# Substitutions in a minibinder against a bacterial hemolysin

The target was a bacterial hemolysin, possibly a single domain of the full protein.

Target sequence: MIRRLKVPLAVGLMALCMFAHEALAQTQPAPQLANPASVRCIEKGGTLRIERRPDGGQYGVCVFVDNYQCEEWALFRGECPAGGLRVTGYITPAARYCAITGGRYTVVAKSGTADEQGSCALPGGKACDADAYYSGTCRR

Starting design, a 76-residue minibinder: GILRFIRIVIRILRRAIRIVDREIDRGTEYFRFNPYPNNPTPEQVRVINRIVQLIELLKQLKEQLKAAKAAEKAAQ

Structure prediction before any mutation:
Amino acid sequence: MIRRLKVPLAVGLMALCMFAHEALAQTQPAPQLANPASVRCIEKGGTLRIERRPDGGQYGVCVFVDNYQCEEWALFRGECPAGGLRVTGYITPAARYCAITGGRYTVVAKSGTADEQGSCALPGGKACDADAYYSGTCRR
Amino acid sequence: GILRFIRIVIRILRRAIRIVDREIDRGTEYFRFNPYPNNPTPEQVRVINRIVQLIELLKQLKEQLKAAKAAEKAAQ
């Protein structure tokens, strides 16, 4: 009647020690030294290039073969296709910025000239003047 | 009716998508002027993780909206 074998308790203590060691190892951070959008660019075979908006803001462009491009977060979000999109038809910096960030660019005035003006329909449903979007004064 | 209910769900989903999309944009705009370093601060890690979580939520909301729009078309 008094044989209360402590085997389950000893097994429980060893299991608790093993869990404590595994818990301490699990507190080690995963590799998180790089921006995940930039990592995805490299994983998809692109090369990251840093560019600046007129307001001084920096953004990463993932550049693929034949100069196909995506802005790095648009690539990560799936709003710009893997392998990039062709940019030769976007003749102004604002038009290209609209396209590579996942927007739909539409020419509004002065088509085909250096002074071309356009609208950027953004994936969130808002439309911006393309120059305002590129300079950071109209956003998603 | 069912069609009215589906249209209410679509409206709610569109609003939720706009809100989440703006929050993602605020996060990525933070890094336009605070470039993500090789050794990020704990705060920068939290912002990146939030952006990634919101992107996943946005994908789920867009899938739900697509399904709701298909249901609306079928009910017309």
């Amino acid at each position: 009647m008094i044989r209360r074998l402590k085997v389950p308790l000893a097994v429980g203590l060893m299991a608790l020690c093993m869990f404590a060691h595994e818990a301490l190892a699990q507190t080690q951070p995963a590799p998180q030294l790089a921006n995940p959008a930039s990592v995805r660019c490299i994983e998809k075979g692109g090369t990251l290039r840093i560019e600046r908006r007129p307001d001084g803001g920096q953004y990463g462009v993932c550049v693929f073969v034949d100069n196909y491009q995506c802005e790095e977060w648009a690539l990560f979000r799936g709003e710009c296709p893997a392998g990039g999109l062709r940019v030769t038809g976007y003749i102004t910096p604002a038009a290209r910025y609209c396209a590579i960030t996942g927007g739909r660019y539409t020419v509004v005035a002065k088509s085909g000239t250096a002074d071309e003006q356009g609208s950027c329909a953004l994936p969130g449903g808002k439309a911006c003047d393309a120059d305002a979007y590129y300079s950071g004064t109209c956003r998603r | 009716g069912i069609l009215r209910f589906i249209r209410i769900v679509i409206r709610i989903l569109r609003r939720a998508i706009r809100i989440v999309d703006r929050e993602i944009d605020r996060g990525t705009e933070y890094f336009r002027f605070n470039p993500y370093p090789n050794n990020p601060t704990p705060e920068q890690v939290r912002v990146i993780n939030r952006i990634v979580q919101l992107i996943e939520l946005l994908k789920q909301l867009k899938e739900q909206l697509k399904a709701a729009k298909a249901a609306e078309k079928a009910a017309q």

The site on the target combined a nonpolar helical patch (P36, W73, F76), a glycine-containing strand segment (G56 to Y59) and charged residues, including R53, D55, E71, R77, E79, R139 and R140. All structures and binding outcomes here were predicted by computation, and none came from an assay.

Each step applied substitutions to the best design so far, called the reference, and was compared with it.

## 1. F33Y

F33Y, in binder helix 1, gave a large predicted loss. F33 had rested against target D55, G56 and G57, whereas the variant could not be placed reliably. This close approach to the target backbone may leave little room for an added hydroxyl.

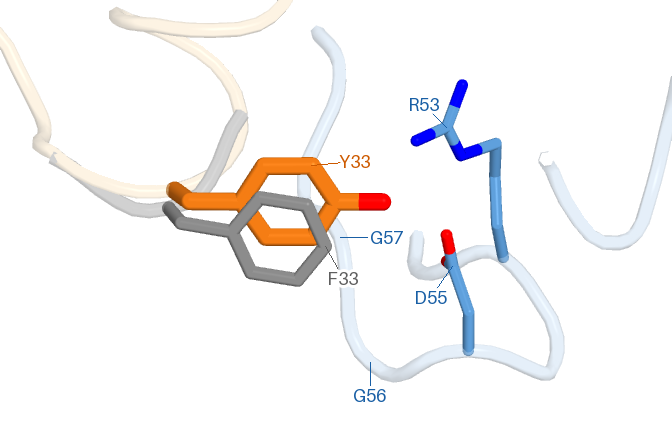
F33Y overlaid on the reference pose, with the old side chain in gray, the new one in orange and target R53, D55, G56 and G57 in blue. Here and below, any dashes link polar atoms that lie close in one sampled model; the text follows the consensus of the predictions, so the two can differ.

## 2. R32H

R32H, also in helix 1, produced a large predicted loss. R32 had lain against target G57 and Y59, with a backbone hydrogen bond to Q58 and a salt bridge to E71, although it sat near the positive R53. Histidine kept the strand contacts and hydrogen-bonded to target R53, but no longer reached E71, which may explain the loss.

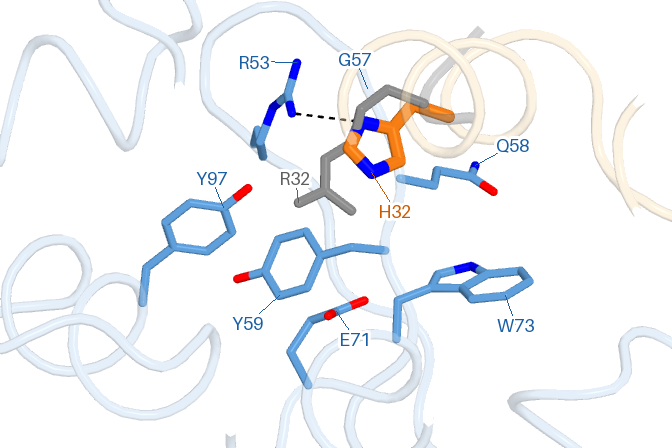
R32H among target R53, G57, Q58, Y59 and E71.

## 3. Y36H/I48M

A large predicted loss followed Y36H/I48M. Binder loop residue Y36 had contacted target A34 and N35, while I48 in helix 2 had met target P36 and W73. The variant yielded no dependable complex, and the two effects could not be separated.

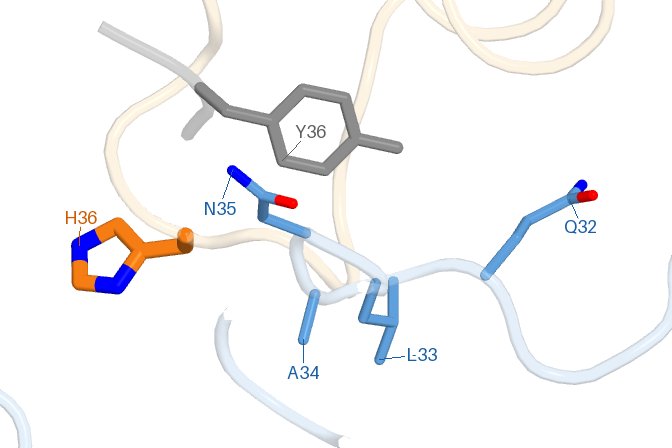
Y36H overlaid on the reference pose, beside target Q32, L33, A34 and N35.

## 4. I55M

I55M, in helix 2, led to a large predicted loss. I55 had nestled among target W73, F76 and R77, and with methionine the binding mode became uncertain. This aromatic patch may suit a compact, branched side chain better than a flexible one.

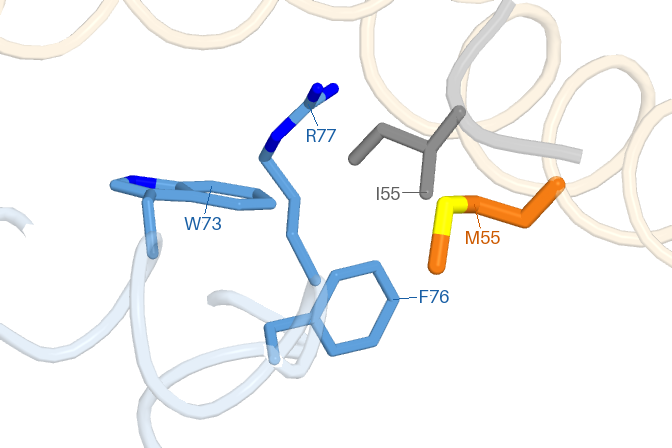
I55M with target W73, F76 and R77.

## 5. T28F/Y36F

For T28F/Y36F, the predicted loss was large. T28 in binder helix 1 had touched target W73, and Y36 had lain against target A34 and N35. No reliable arrangement emerged, so crowding by the new ring and removal of the tyrosine hydroxyl both remained possible causes.

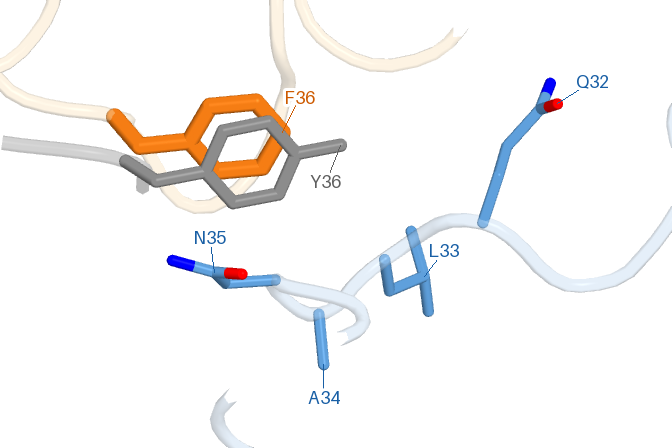
Y36F superimposed on the reference pose, near target L33, A34 and N35.

## 6. R32T

R32T brought a large predicted loss, and the binder's placement was unresolved. Threonine is probably too short to cover target G57 and Y59 and reach E71 as arginine had, in keeping with the histidine result.

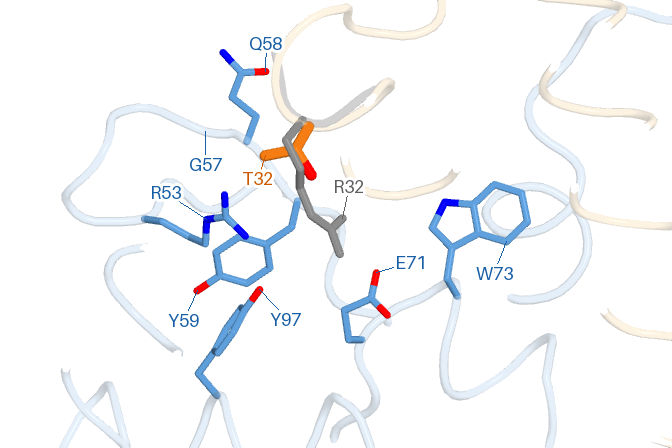
R32T near target R53, G57, Q58, Y59 and E71.

## 7. D21Q/E29D

The helix 1 pair D21Q/E29D showed a large predicted loss. D21 had formed salt bridges with target R77 and R140, and E29 with target R53 and R139. Neutralizing one acid and shortening the other could have weakened these pairings, but there was no trustworthy complex to confirm this.

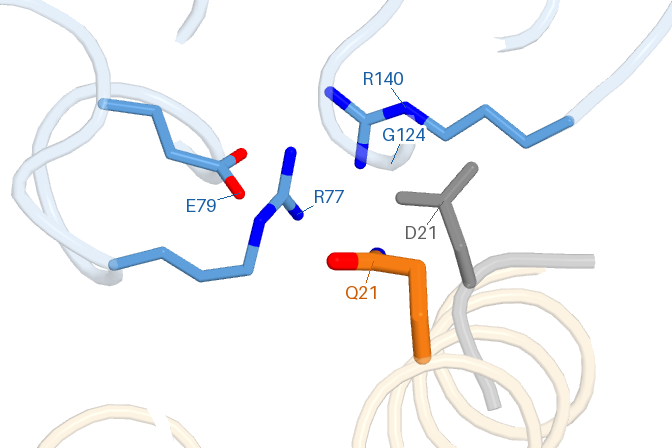
D21Q with target R77, E79, G124 and R140.

## 8. D21R/R32T

D21R/R32T resulted in a large predicted loss, with no well-defined binding mode. D21R put a positive charge where the binder had paired with target R77 and R140. However, R32T alone had already caused a large loss, so the effect of the charge reversal remained unknown.

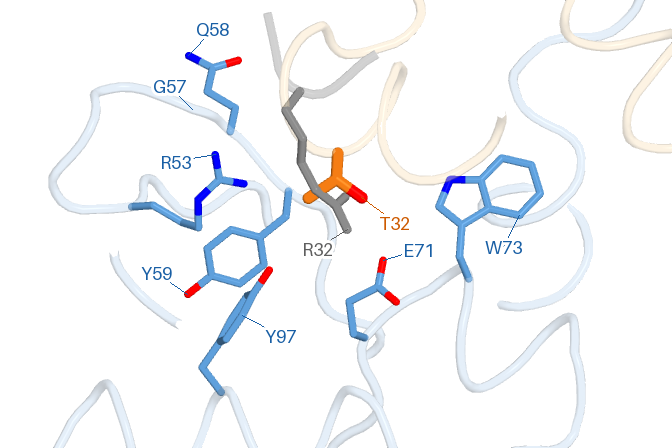
R32T in the double variant, with target R53, Q58, Y59 and E71.

## 9. R32Y

R32Y gave a predicted gain and became part of the reference. Tyrosine lay along target R53, G57, Q58 and Y59, kept the backbone bond to Q58 and replaced the E71 salt bridge with a hydrogen bond. It probably helped by reaching target E71, unlike histidine, without setting a positive charge beside R53. Binder E29 also came near the negative target D55, as it had with R32H.

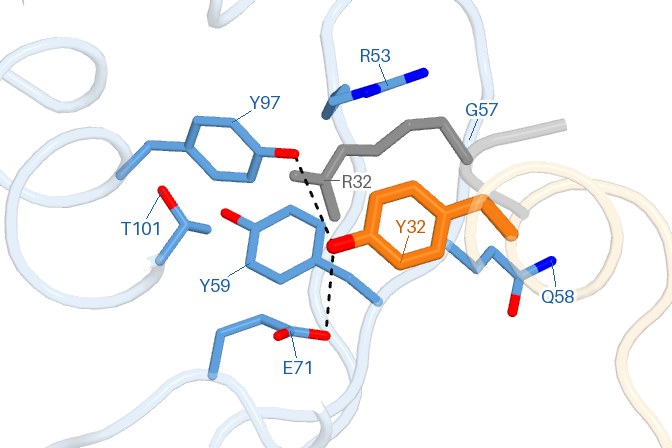
R32Y among target R53, G57, Q58, Y59 and E71.

## 10. I24K/D25W

Against the new reference, I24K/D25W in helix 1 incurred a large predicted loss. I24 had contacted target R77, while D25 had paired with target R139 and leaned on R140. The variant could not be positioned with confidence. Either an added positive charge or a bulky ring replacing an acid might be unfavorable among these arginines.

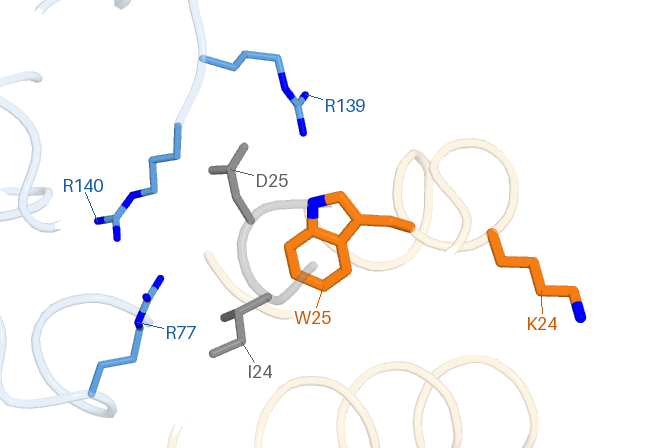
I24K/D25W overlaid on the reference pose, with target R77, R139 and R140.

## 11. I48Y

I48Y produced a predicted loss. I48 had fitted against target N35, P36 and W73, but tyrosine retained only P36. Binder I55 also lost target W73, although binder F31 gained it and binder R22 and D25 made new contacts with target R140. The larger ring may have shifted helix 2 on the nonpolar patch.

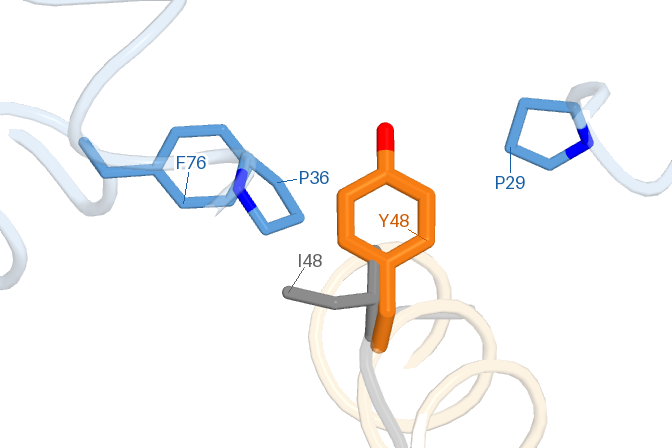
I48Y near target P29, P36 and F76, with the earlier binder laid onto the new pose.

## 12. E29D

E29D alone caused a large predicted loss and left the complex poorly defined. E29 had bridged target R53 and R139. Aspartate has the same charge but one methylene fewer, which suggests that reach mattered here. This substitution could have been enough to account for step 7, although the reference then differed.

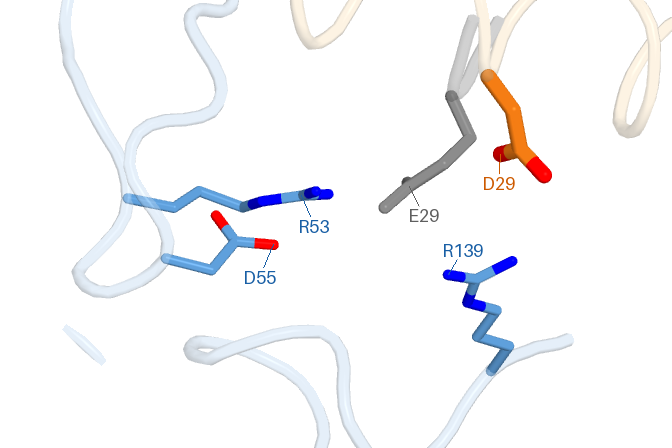
E29D with target R53, D55 and R139.

## 13. F33R

The outcome of F33R was a predicted loss. Arginine formed a salt bridge with target D55, but gave up the ring's contact with G56 and G57 and approached the positive R53. Together with F33Y, this suggested a preference for a nonpolar ring, though the contacts did not explain why tyrosine was so disruptive.

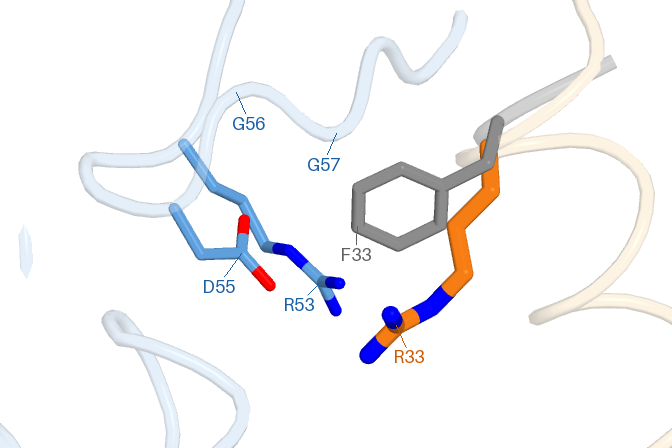
F33R beside target R53, D55, G56 and G57.

## 14. L58K

L58K, in helix 2, gave a large predicted loss. Leucine had only grazed target R77, and lysine placed a like charge beside it. Binder I55 lost contact with target W73, and binder D25 switched its salt bridge from target R139 to R140. Repulsion at the edge may therefore have disturbed the central packing.

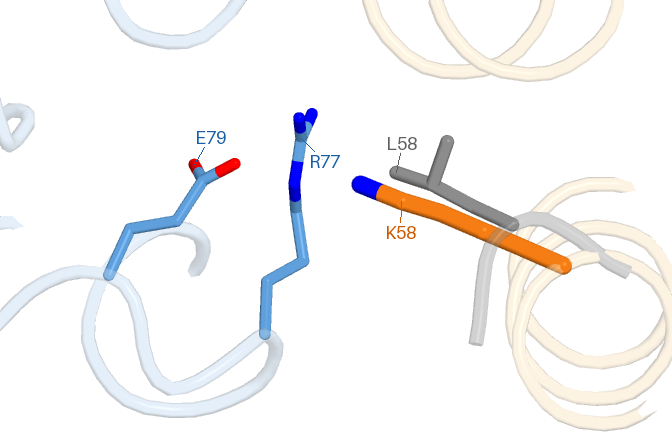
L58K with target R77 and E79.

## 15. N39W

A predicted loss accompanied N39W, in the binder loop. Neither asparagine nor tryptophan engaged the target consistently, so the contacts offered no explanation.

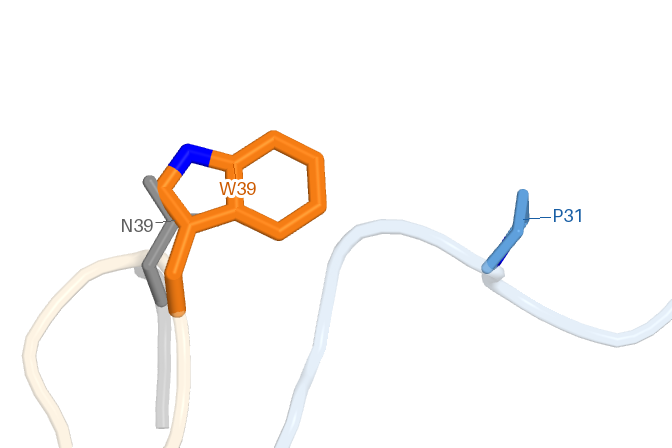
N39W with target P31.

## 16. R22W/P35Y

R22W/P35Y registered a predicted loss. Binder position 22, in helix 1, only brushed target R140 before and after. In the binder loop, position 35 exchanged a marginal contact with target Q58 for packing against I50. Binder D25 and E29 both lost salt bridges to target R139, with D25 turning to target R77 and R140. This rearrangement may have been costly, but could not be assigned to either substitution.

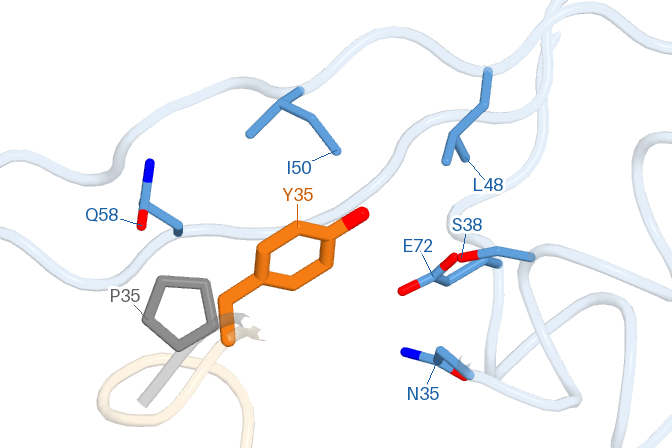
P35Y near target N35, L48, I50 and Q58.

## 17. T28I/N38A

T28I/N38A yielded a predicted gain and was carried forward. Binder I28 contacted target W73, as threonine had. In the binder loop, N38 had skimmed target P31 and Q32, and A38 lightly touched target L33. Binder D21 and I24 both lost their contacts with target R77. Isoleucine plausibly offers the tryptophan ring a more nonpolar partner, but neither substitution was tested alone.

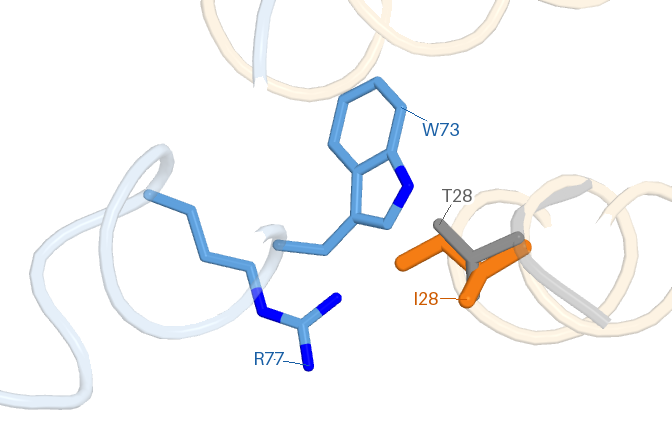
T28I with target W73 and R77.

## Final design and target preferences

The best design carried T28I/R32Y/N38A. It showed a large predicted gain over the start, and its interface was modelled with confidence.

Final sequence: GILRFIRIVIRILRRAIRIVDREIDRGIEYFYFNPYPANPTPEQVRVINRIVQLIELLKQLKEQLKAAKAAEKAAQ

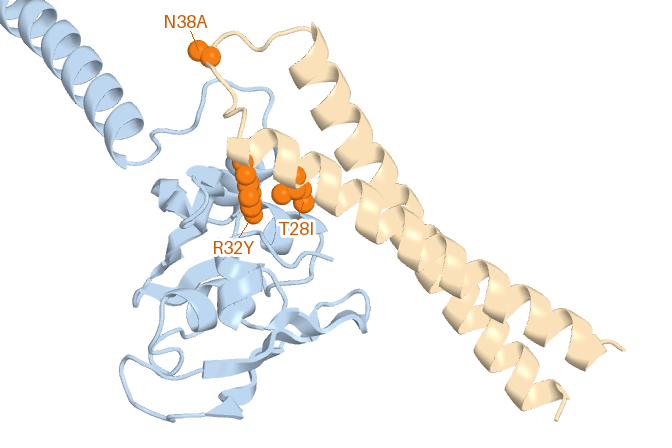
The final complex, with the target in pale blue, the binder in pale orange and the side chains changed by T28I/R32Y/N38A as orange spheres.

The predictions favored branched nonpolar side chains over target P36, W73 and F76, supplied by binder I28, I48, I51, V52 and I55. Along the target strand, they favored phenylalanine at binder position 33 and tyrosine at 32, an uncharged residue long enough to hydrogen-bond to target E71. Acids suited the target's arginines, with binder E29 reaching R53 and R139 and binder D21 pairing with R140. Binder Y36 covered target A34 and N35, although, like D21, it was never varied alone.

The predictions disfavored shorter side chains at binder positions 29 and 32, tyrosine or arginine at 33, tryptophan at 39, tyrosine at 48, methionine at 55, and a positive charge at 58 next to target R77.